# Side-chain changes in an antibody Fv modelled against a DUF35 domain-containing protein

The starting design was an antibody Fv whose heavy and light loops lay across a largely β-stranded site on a DUF35 domain-containing protein from Candidatus Thorarchaeota. None of these binders was made or assayed; all structures and binding effects are predictions.

Target sequence: MPGQTITSSKCNRCKRVIVPPRETCPYCGKSAGLMETLELPPRGVIQSHTTLRMPPEGFKAPLSMALVELEQGALILCLGSEQSSLPINIGDTVDIELDSQERFCFRVVS

Starting design: VH: QVQLVESGGGLVKPGGSLRLSCAASGFPFDVLAMTWIRQAPGQGLEWVSYINLDGSAAYYADSVKGRFTISRDNAKNSLFLQMNSLRVEDTAVYYCARLNFPGSQAVWGQGTTVTVSS VL: DIQMTQSPSSLSASVGDRVTITCRASQSIRDYLNWYQQKPGKAPKLLIYAASSLQSGVPSRFSGSGSGTDFTLTISSLQPEDFATYYCQQSFGRYPYTFGQGTRLEIK

A model of the two together, with the target as the first chain:
Amino acid sequence: MPGQTITSSKCNRCKRVIVPPRETCPYCGKSAGLMETLELPPRGVIQSHTTLRMPPEGFKAPLSMALVELEQGALILCLGSEQSSLPINIGDTVDIELDSQERFCFRVVS
Amino acid sequence: QVQLVESGGGLVKPGGSLRLSCAASGFPFDVLAMTWIRQAPGQGLEWVSYINLDGSAAYYADSVKGRFTISRDNAKNSLFLQMNSLRVEDTAVYYCARLNFPGSQAVWGQGTTVTVSS
Amino acid sequence: DIQMTQSPSSLSASVGDRVTITCRASQSIRDYLNWYQQKPGKAPKLLIYAASSLQSGVPSRFSGSGSGTDFTLTISSLQPEDFATYYCQQSFGRYPYTFGQGTRLEIK
Repeated sequence: MPGQTITSSKCNRCKRVIVPPRETCPYCGKSAGLMETLELPPRGVIQSHTTLRMPPEGFKAPLSMALVELEQGALILCLGSEQSSLPINIGDTVDIELDSQERFCFRVVS
Repeated sequence: QVQLVESGGGLVKPGGSLRLSCAASGFPFDVLAMTWIRQAPGQGLEWVSYINLDGSAAYYADSVKGRFTISRDNAKNSLFLQMNSLRVEDTAVYYCARLNFPGSQAVWGQGTTVTVSS
Repeated sequence: DIQMTQSPSSLSASVGDRVTITCRASQSIRDYLNWYQQKPGKAPKLLIYAASSLQSGVPSRFSGSGSGTDFTLTISSLQPEDFATYYCQQSFGRYPYTFGQGTRLEIK
């Protein structure tokens, strides 16, 4: 069963989809008028990734991070799941979950 | 209006080259991965190539690897496919398509026809 | 590569019929399965994504079901405009994301 959806906002002018949801478009400003709320599937595609050798306190080194593209081009930054040891490639399809601190985490589907 | 328009198809001899273009409009092109998909006459759909949002990574079907190059110009909302060393089996309608998720092609152009023949 | 096999390769049906097209994957793809409709001379159109999610603007008579290896596209009451070829596609994990060979639907 799919997990929680990811709440976003879509600008009616520029069509950009923003996470977390916003009342005004950061690209168009107040001239955009309305932001439509969208619920996005917790799935995406890795668009870039990096590995932190000296991650912030509370994380094991090394820590994988990825920029993940969601439905309609929403972009989120996700942490690598500790439950996955698979190599990470750009273009990989990933599931997205929240960790115990409500942060987005990705897992390459396998 | 969300739209993709391919151009650059035509008739070319085996061994020749052709460059396809795809003009995007009506959506934020620079945050979306793009693909080329082709369809030979009377045949099914075949994925050809993928490019991520900034062009830093690209993948190709084995049948075109080393001969085709995908690229994009986000400032001009354009996607390209450079096709070199063309073969008769490359004859097809070529579609550019915008990826949506999970890995689906939600927006397609109308296609441009490439014919490779002596 | 993950092979996708559609069944039947073609079928004929009457307006108003319930039509079912199946797609089988060579390994589990969970619900990473898309359905497309292609009319003659036109580009494919996305109908269903994530096995069962209806794409915006697609009539509700289309539905998708299945998980794992076996998937079904259903048209609950066939309309004249549904004459087309239908393709499934898996989008599991990594490229290539492969298509089924297609199912041609003819309306009597």

Numbering is sequential along each chain. Residues labelled heavy or light belong to the binder, and all others to the target.

Heavy CDR-H1 stretched from K15 and R16 to E69, G73 and L75, while CDR-H2 covered Q47, I90 and G91. CDR-H3 reached R43, G44, V45 and Q72. Light CDR-L1 formed salt bridges with R43 and D95, and CDR-L3 ran alongside D92 and T93.

## 1. Heavy 28 and 32, light 94

Scoring of heavy P28->E/heavy L32->A/light R94->I placed its predicted binding far below the running best, the starting design. No reliable pose emerged. Heavy P28 had rested on K15 and R16, and heavy L32 on G73. Light R94 had paired with D92 and hydrogen-bonded to the P87 backbone, neither of which an isoleucine side chain can do, although the loss could not be assigned to one change.

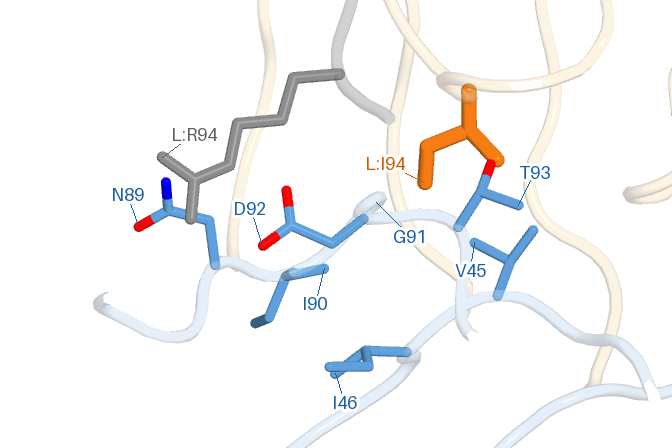
Light R94->I laid onto the earlier pose near N89, D92 and T93, with the old side chain gray, the new one orange and target residues blue. Dashes in these pictures mark polar contacts in a single prediction; the text counts only contacts that most of the models share.

## 2. Light 32, 94 and 97

The predicted outcome for light Y32->E/light R94->Y/light Y97->L was a large loss against the running best, and its placement was uncertain. Light Y32 had lain against R43, T93 and V109 and hydrogen-bonded to D95, which glutamate might repel. The other changes removed light R94's positive charge and the light Y97 hydroxyl that bonded to T93.

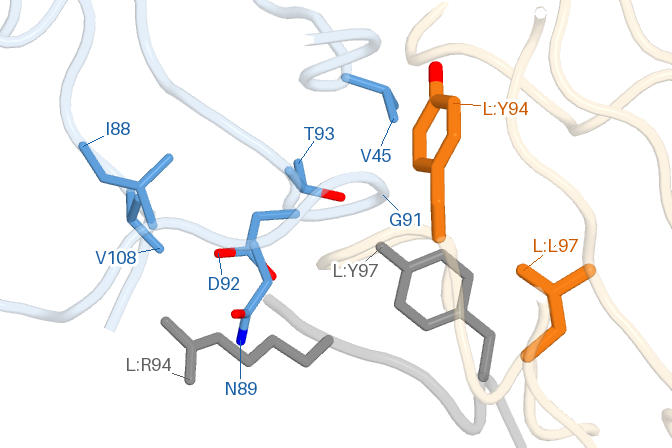
Light R94->Y/light Y97->L laid onto the earlier pose near G91, D92 and T93.

## 3. Heavy 28 and 31, light 91

Modelled binding by heavy P28->S/heavy V31->I/light S91->D trailed the running best by a wide margin. Serine lost the proline's contact with K15 and R16, and isoleucine kept L75 but lost G73. Light D91 gained a backbone hydrogen bond to T93, which the serine had only grazed. Weaker CDR-H1 packing, or the added charge near acidic D92, may have outweighed that bond.

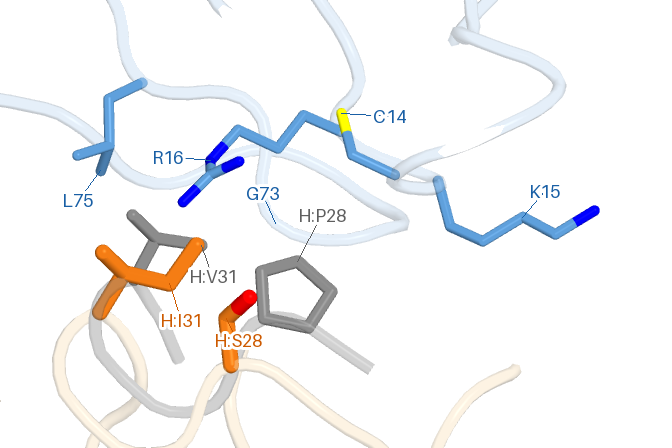
Heavy V31->I/heavy P28->S beside K15, R16, G73 and L75.

## 4. Heavy 28 and 53, light 97

Scoring put heavy P28->V/heavy L53->W/light Y97->E about level with the running best in predicted binding, and it was not retained. Valine preserved the proline's contacts, suggesting that another compact nonpolar residue could serve there. Tryptophan kept the leucine's backbone bond and packing at Q47 and extended to L67 and L75, while light E97 lost the hydrogen bond to T93. These effects may have cancelled.

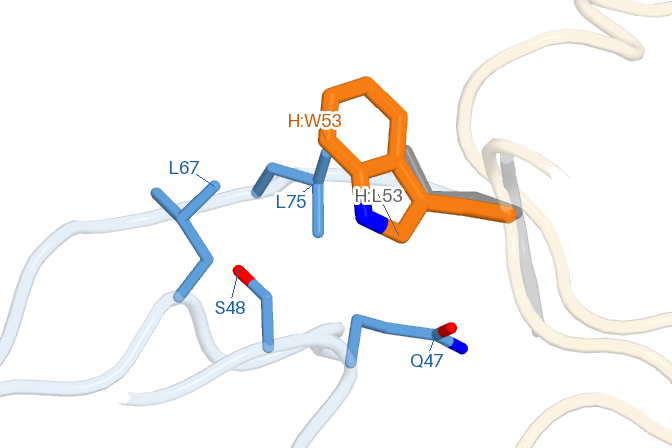
Heavy L53->W among Q47, L67 and L75.

## 5. Heavy 50

For heavy Y50->R, the computed result was a large loss relative to the running best. The tyrosine in CDR-H2 had lain against G91, and with arginine the complex could not be modelled dependably. Glycine exposes backbone that a flat ring can cover, and this isolated change suggested that a flexible, charged side chain was a poor substitute.

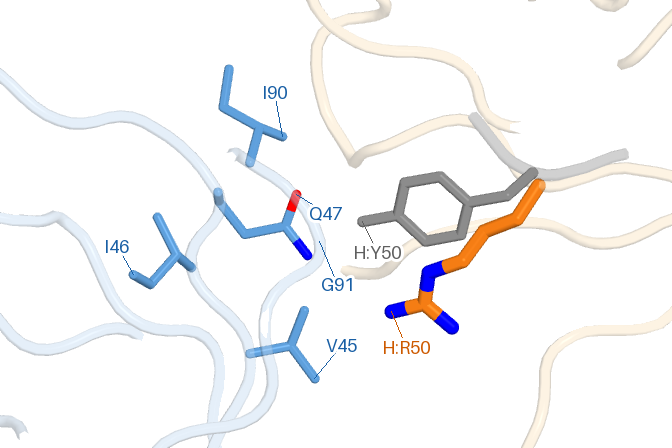
Heavy Y50->R laid onto the earlier pose near Q47, I90 and G91.

## 6. Heavy 30 and 32, light 91

Predicted binding by heavy D30->I/heavy L32->Y/light S91->R fell far short of the running best, with no clear binding arrangement. Isoleucine could not reproduce heavy D30's salt bridge to R16. Larger residues also replaced heavy L32 against G73 and light S91 near T93, so lost charge pairing and crowding were both possible causes.

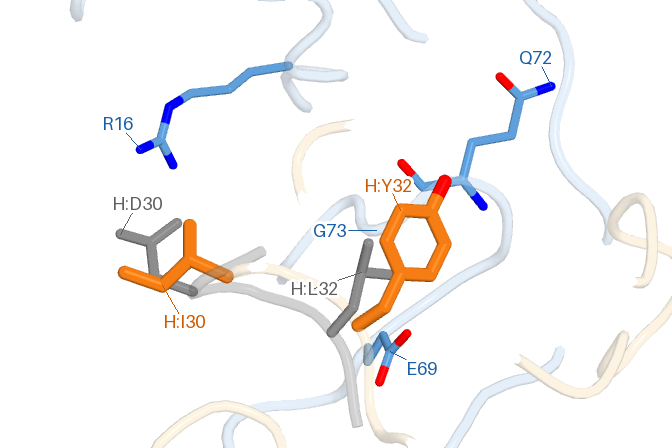
Heavy L32->Y/heavy D30->I with R16, E69, Q72 and G73.

## 7. Heavy 33 and 101, light 31

Scoring of heavy A33->H/heavy F101->K/light D31->E placed its expected binding far beneath the running best, and the pose was unresolved. Heavy A33 had approached E69 closely enough for a backbone hydrogen bond, perhaps leaving little room for histidine. Lysine replaced the ring covering G44 and V45 with a positive charge near R43. Glutamate preserved the charge with which light D31 had engaged R43, but lengthened its reach.

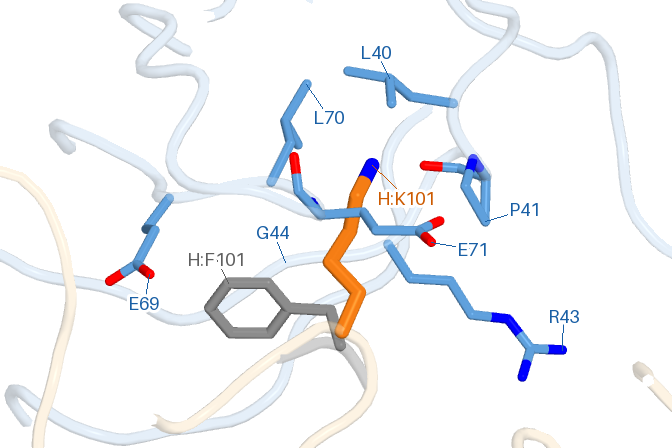
Heavy F101->K laid onto the earlier pose near R43, G44 and E71.

## 8. Heavy 53, light 31 and 94

Against the running best, heavy L53->V/light D31->T/light R94->M was a large predicted loss and yielded no trustworthy pose. Valine shortened the side chain resting on Q47. Probably more damaging, the light changes neutralized the partners of both R43 and D92.

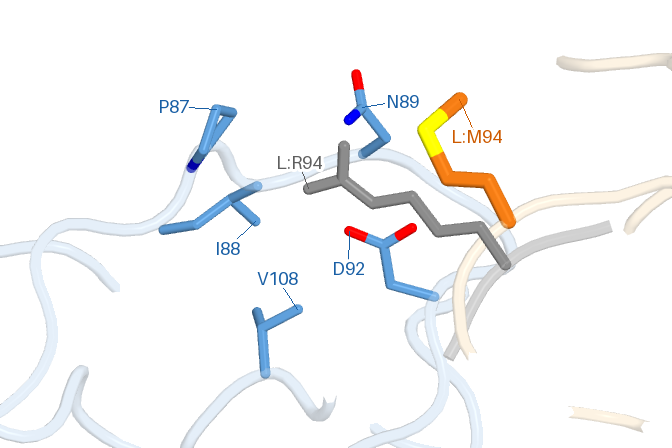
Light R94->M with P87, N89 and D92.

## 9. Heavy 33 and 50, light 32

Computed binding by heavy A33->W/heavy Y50->S/light Y32->R lagged far behind the running best, and its position on the target was indeterminate. The changes added bulk beside E69, removed the ring over G91 and exchanged the tyrosine against R43 for a like charge. Any of these could have disturbed the fit.

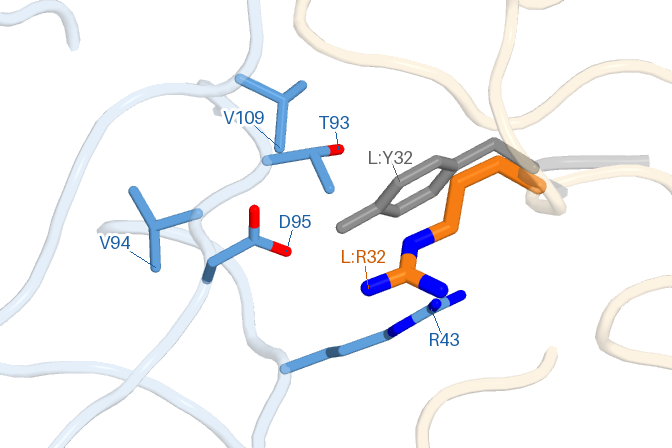
Light Y32->R laid onto the earlier pose near R43, T93, D95 and V109.

## 10. Heavy 33

Scoring of heavy A33->S placed it above the running best in predicted binding, and it was carried forward. Serine retained alanine's backbone hydrogen bond to E69 and added side-chain bonds to Q47 and E69. A hydroxyl apparently satisfied these polar groups while fitting a space that may have been too tight for histidine or tryptophan.

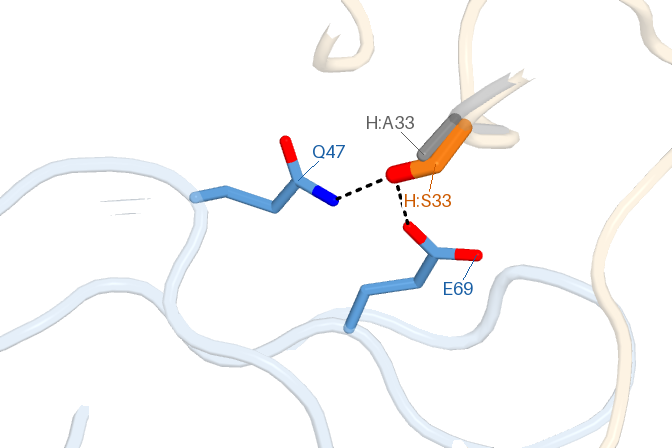
Heavy A33->S beside Q47 and E69.

## 11. Heavy 53, 99 and 100

The predicted outcome for heavy L53->I/heavy L99->S/heavy N100->F was a gain over the running best, and all three changes were kept. Isoleucine maintained the leucine's contacts with Q47 and L75. In CDR-H3, serine hydrogen-bonded to E69 where leucine had made no lasting contact, and phenylalanine exchanged asparagine's bond to the Q72 backbone for packing against E71. Heavy Y50 also gained a hydrogen bond to Q47. Better pairing around Q47 and E69 plausibly contributed, though no change was isolated.

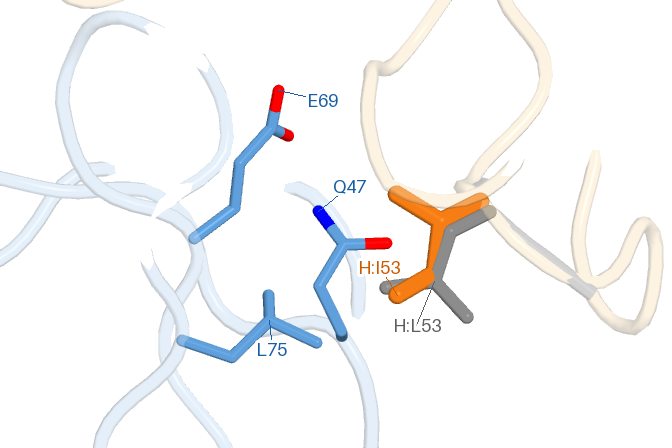
Heavy L53->I near Q47, E69 and L75.

## 12. Heavy 53, light 30 and 31

Modelled binding by heavy I53->M/light R30->Q/light D31->W was far weaker than that of the running best. Methionine kept the isoleucine's contacts, but the light changes removed the salt bridges to D95 and R43, leaving glutamine disengaged and tryptophan against P2. The bonds from heavy Y50 to Q47 and heavy S99 to E69 also disappeared. Relieving light R30's like-charge contact with R43 evidently did not compensate.

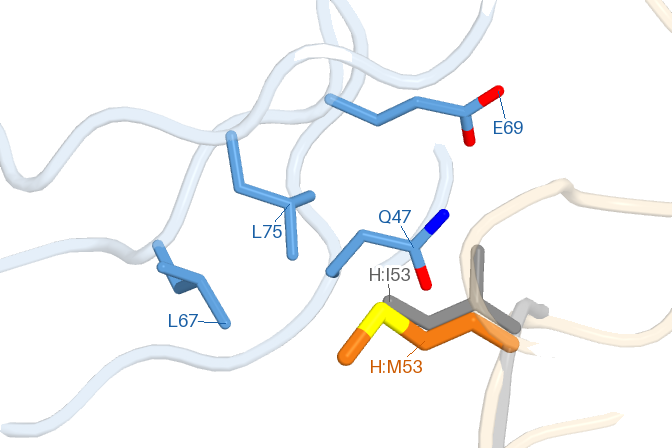
Heavy I53->M with Q47, L67 and L75.

## 13. Heavy 56, light 30 and 32

Scoring left heavy S56->N/light R30->K/light Y32->A roughly level with the running best in expected binding, so it was not adopted. Heavy 56 remained peripheral near I90. Lysine bonded to the S110 backbone instead of pairing with D95, and no longer sat close to R43. Alanine gave up the tyrosine's contacts with R43, T93, D95 and V109. The contacts did not explain why so much could be lost without cost.

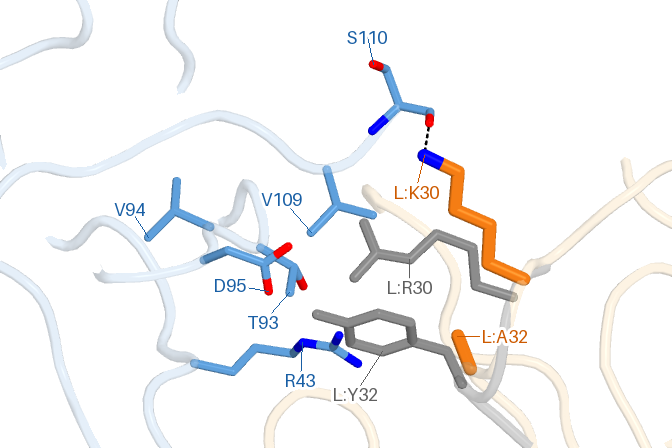
Light Y32->A/light R30->K near R43, D95, V109 and S110.

## 14. Heavy 32

Compared with the running best, heavy L32->G was a predicted loss. Leucine had covered Q72 and G73, whereas glycine only brushed E69. Heavy Y50, heavy S99 and heavy F100 also lost their respective contacts with Q47, E69 and E71, suggesting that bulk at heavy 32 helped to seat neighbouring loops.

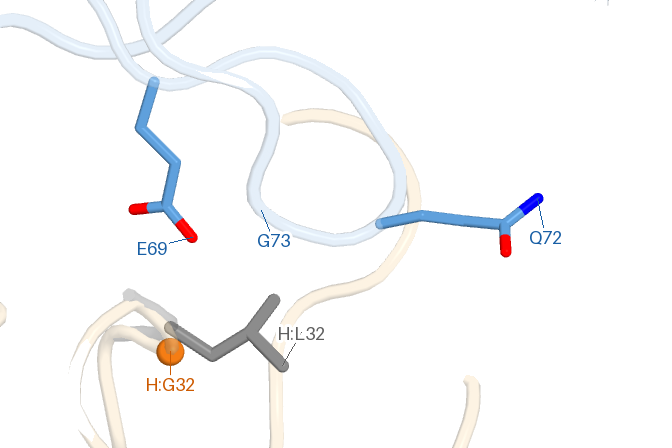
Heavy L32->G near E69, Q72 and G73.

## 15. Heavy 32, light 95 and 97

Predicted binding by heavy L32->Y/light Y95->L/light Y97->R surpassed that of the running best, and the changes were retained. Heavy Y32 preserved the packing on Q72 and G73 and added a hydrogen bond to the Q72 backbone. Light L95 reached G91, where tyrosine had been disengaged, and light R97 bonded to the G91 backbone in place of the earlier bond to T93.

Light S91 gained a backbone bond to T93, while heavy S33 lost its bond to Q47 and light R94 its salt bridge to D92. Credit could not be divided among the changes. Heavy Y32 had also appeared in variant 6, whose loss therefore probably reflected its accompanying changes or background.

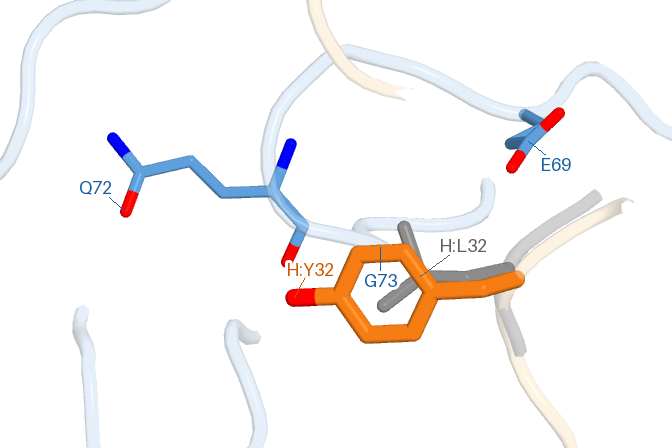
Heavy L32->Y beside E69, Q72 and G73.

## The resulting design

Variant 15 was the overall best, with a confidently modelled interface and far better predicted binding than the start. It carried heavy L32->Y/A33->S/L53->I/L99->S/N100->F and light Y95->L/Y97->R.

Final sequence: VH: QVQLVESGGGLVKPGGSLRLSCAASGFPFDVYSMTWIRQAPGQGLEWVSYINIDGSAAYYADSVKGRFTISRDNAKNSLFLQMNSLRVEDTAVYYCARSFFPGSQAVWGQGTTVTVSS VL: DIQMTQSPSSLSASVGDRVTITCRASQSIRDYLNWYQQKPGKAPKLLIYAASSLQSGVPSRFSGSGSGTDFTLTISSLQPEDFATYYCQQSFGRLPRTFGQGTRLEIK

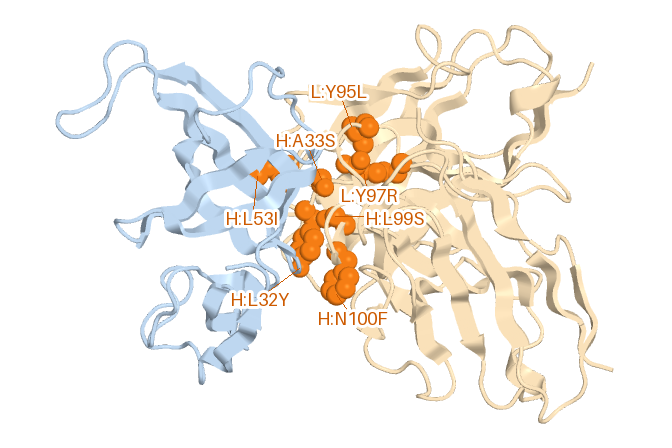
The final complex, with the target pale blue, the binder pale orange and side chains that differ from the start as orange spheres.

## What the predictions favored

The predictions favored small hydroxyl-bearing residues facing E69, most clearly at heavy 33 and, within a combination, at heavy 99. Around them, they favored a substantial side chain at heavy 32 over Q72 and G73, tyrosine at heavy 50 over G91, and a hydrophobic residue at heavy 53 against Q47 and L75. The best design also placed phenylalanine against E71 and used CDR-L3 to contact G91 and T93.

Acidic residues at heavy 30 and light 31 complemented R16 and R43, and light R94 reached the P87 backbone even without its salt bridge. Every variant altering these positions fared far worse in the models, though always with other changes present. Light 32 and light 97 each tolerated some replacement.

The clearest things to avoid were arginine at heavy 50 and glycine at heavy 32, each unfavorable alone in the predictions. Large rings at heavy 33 and charged residues at light 32 or heavy 101 were also suspect, on evidence from combinations only.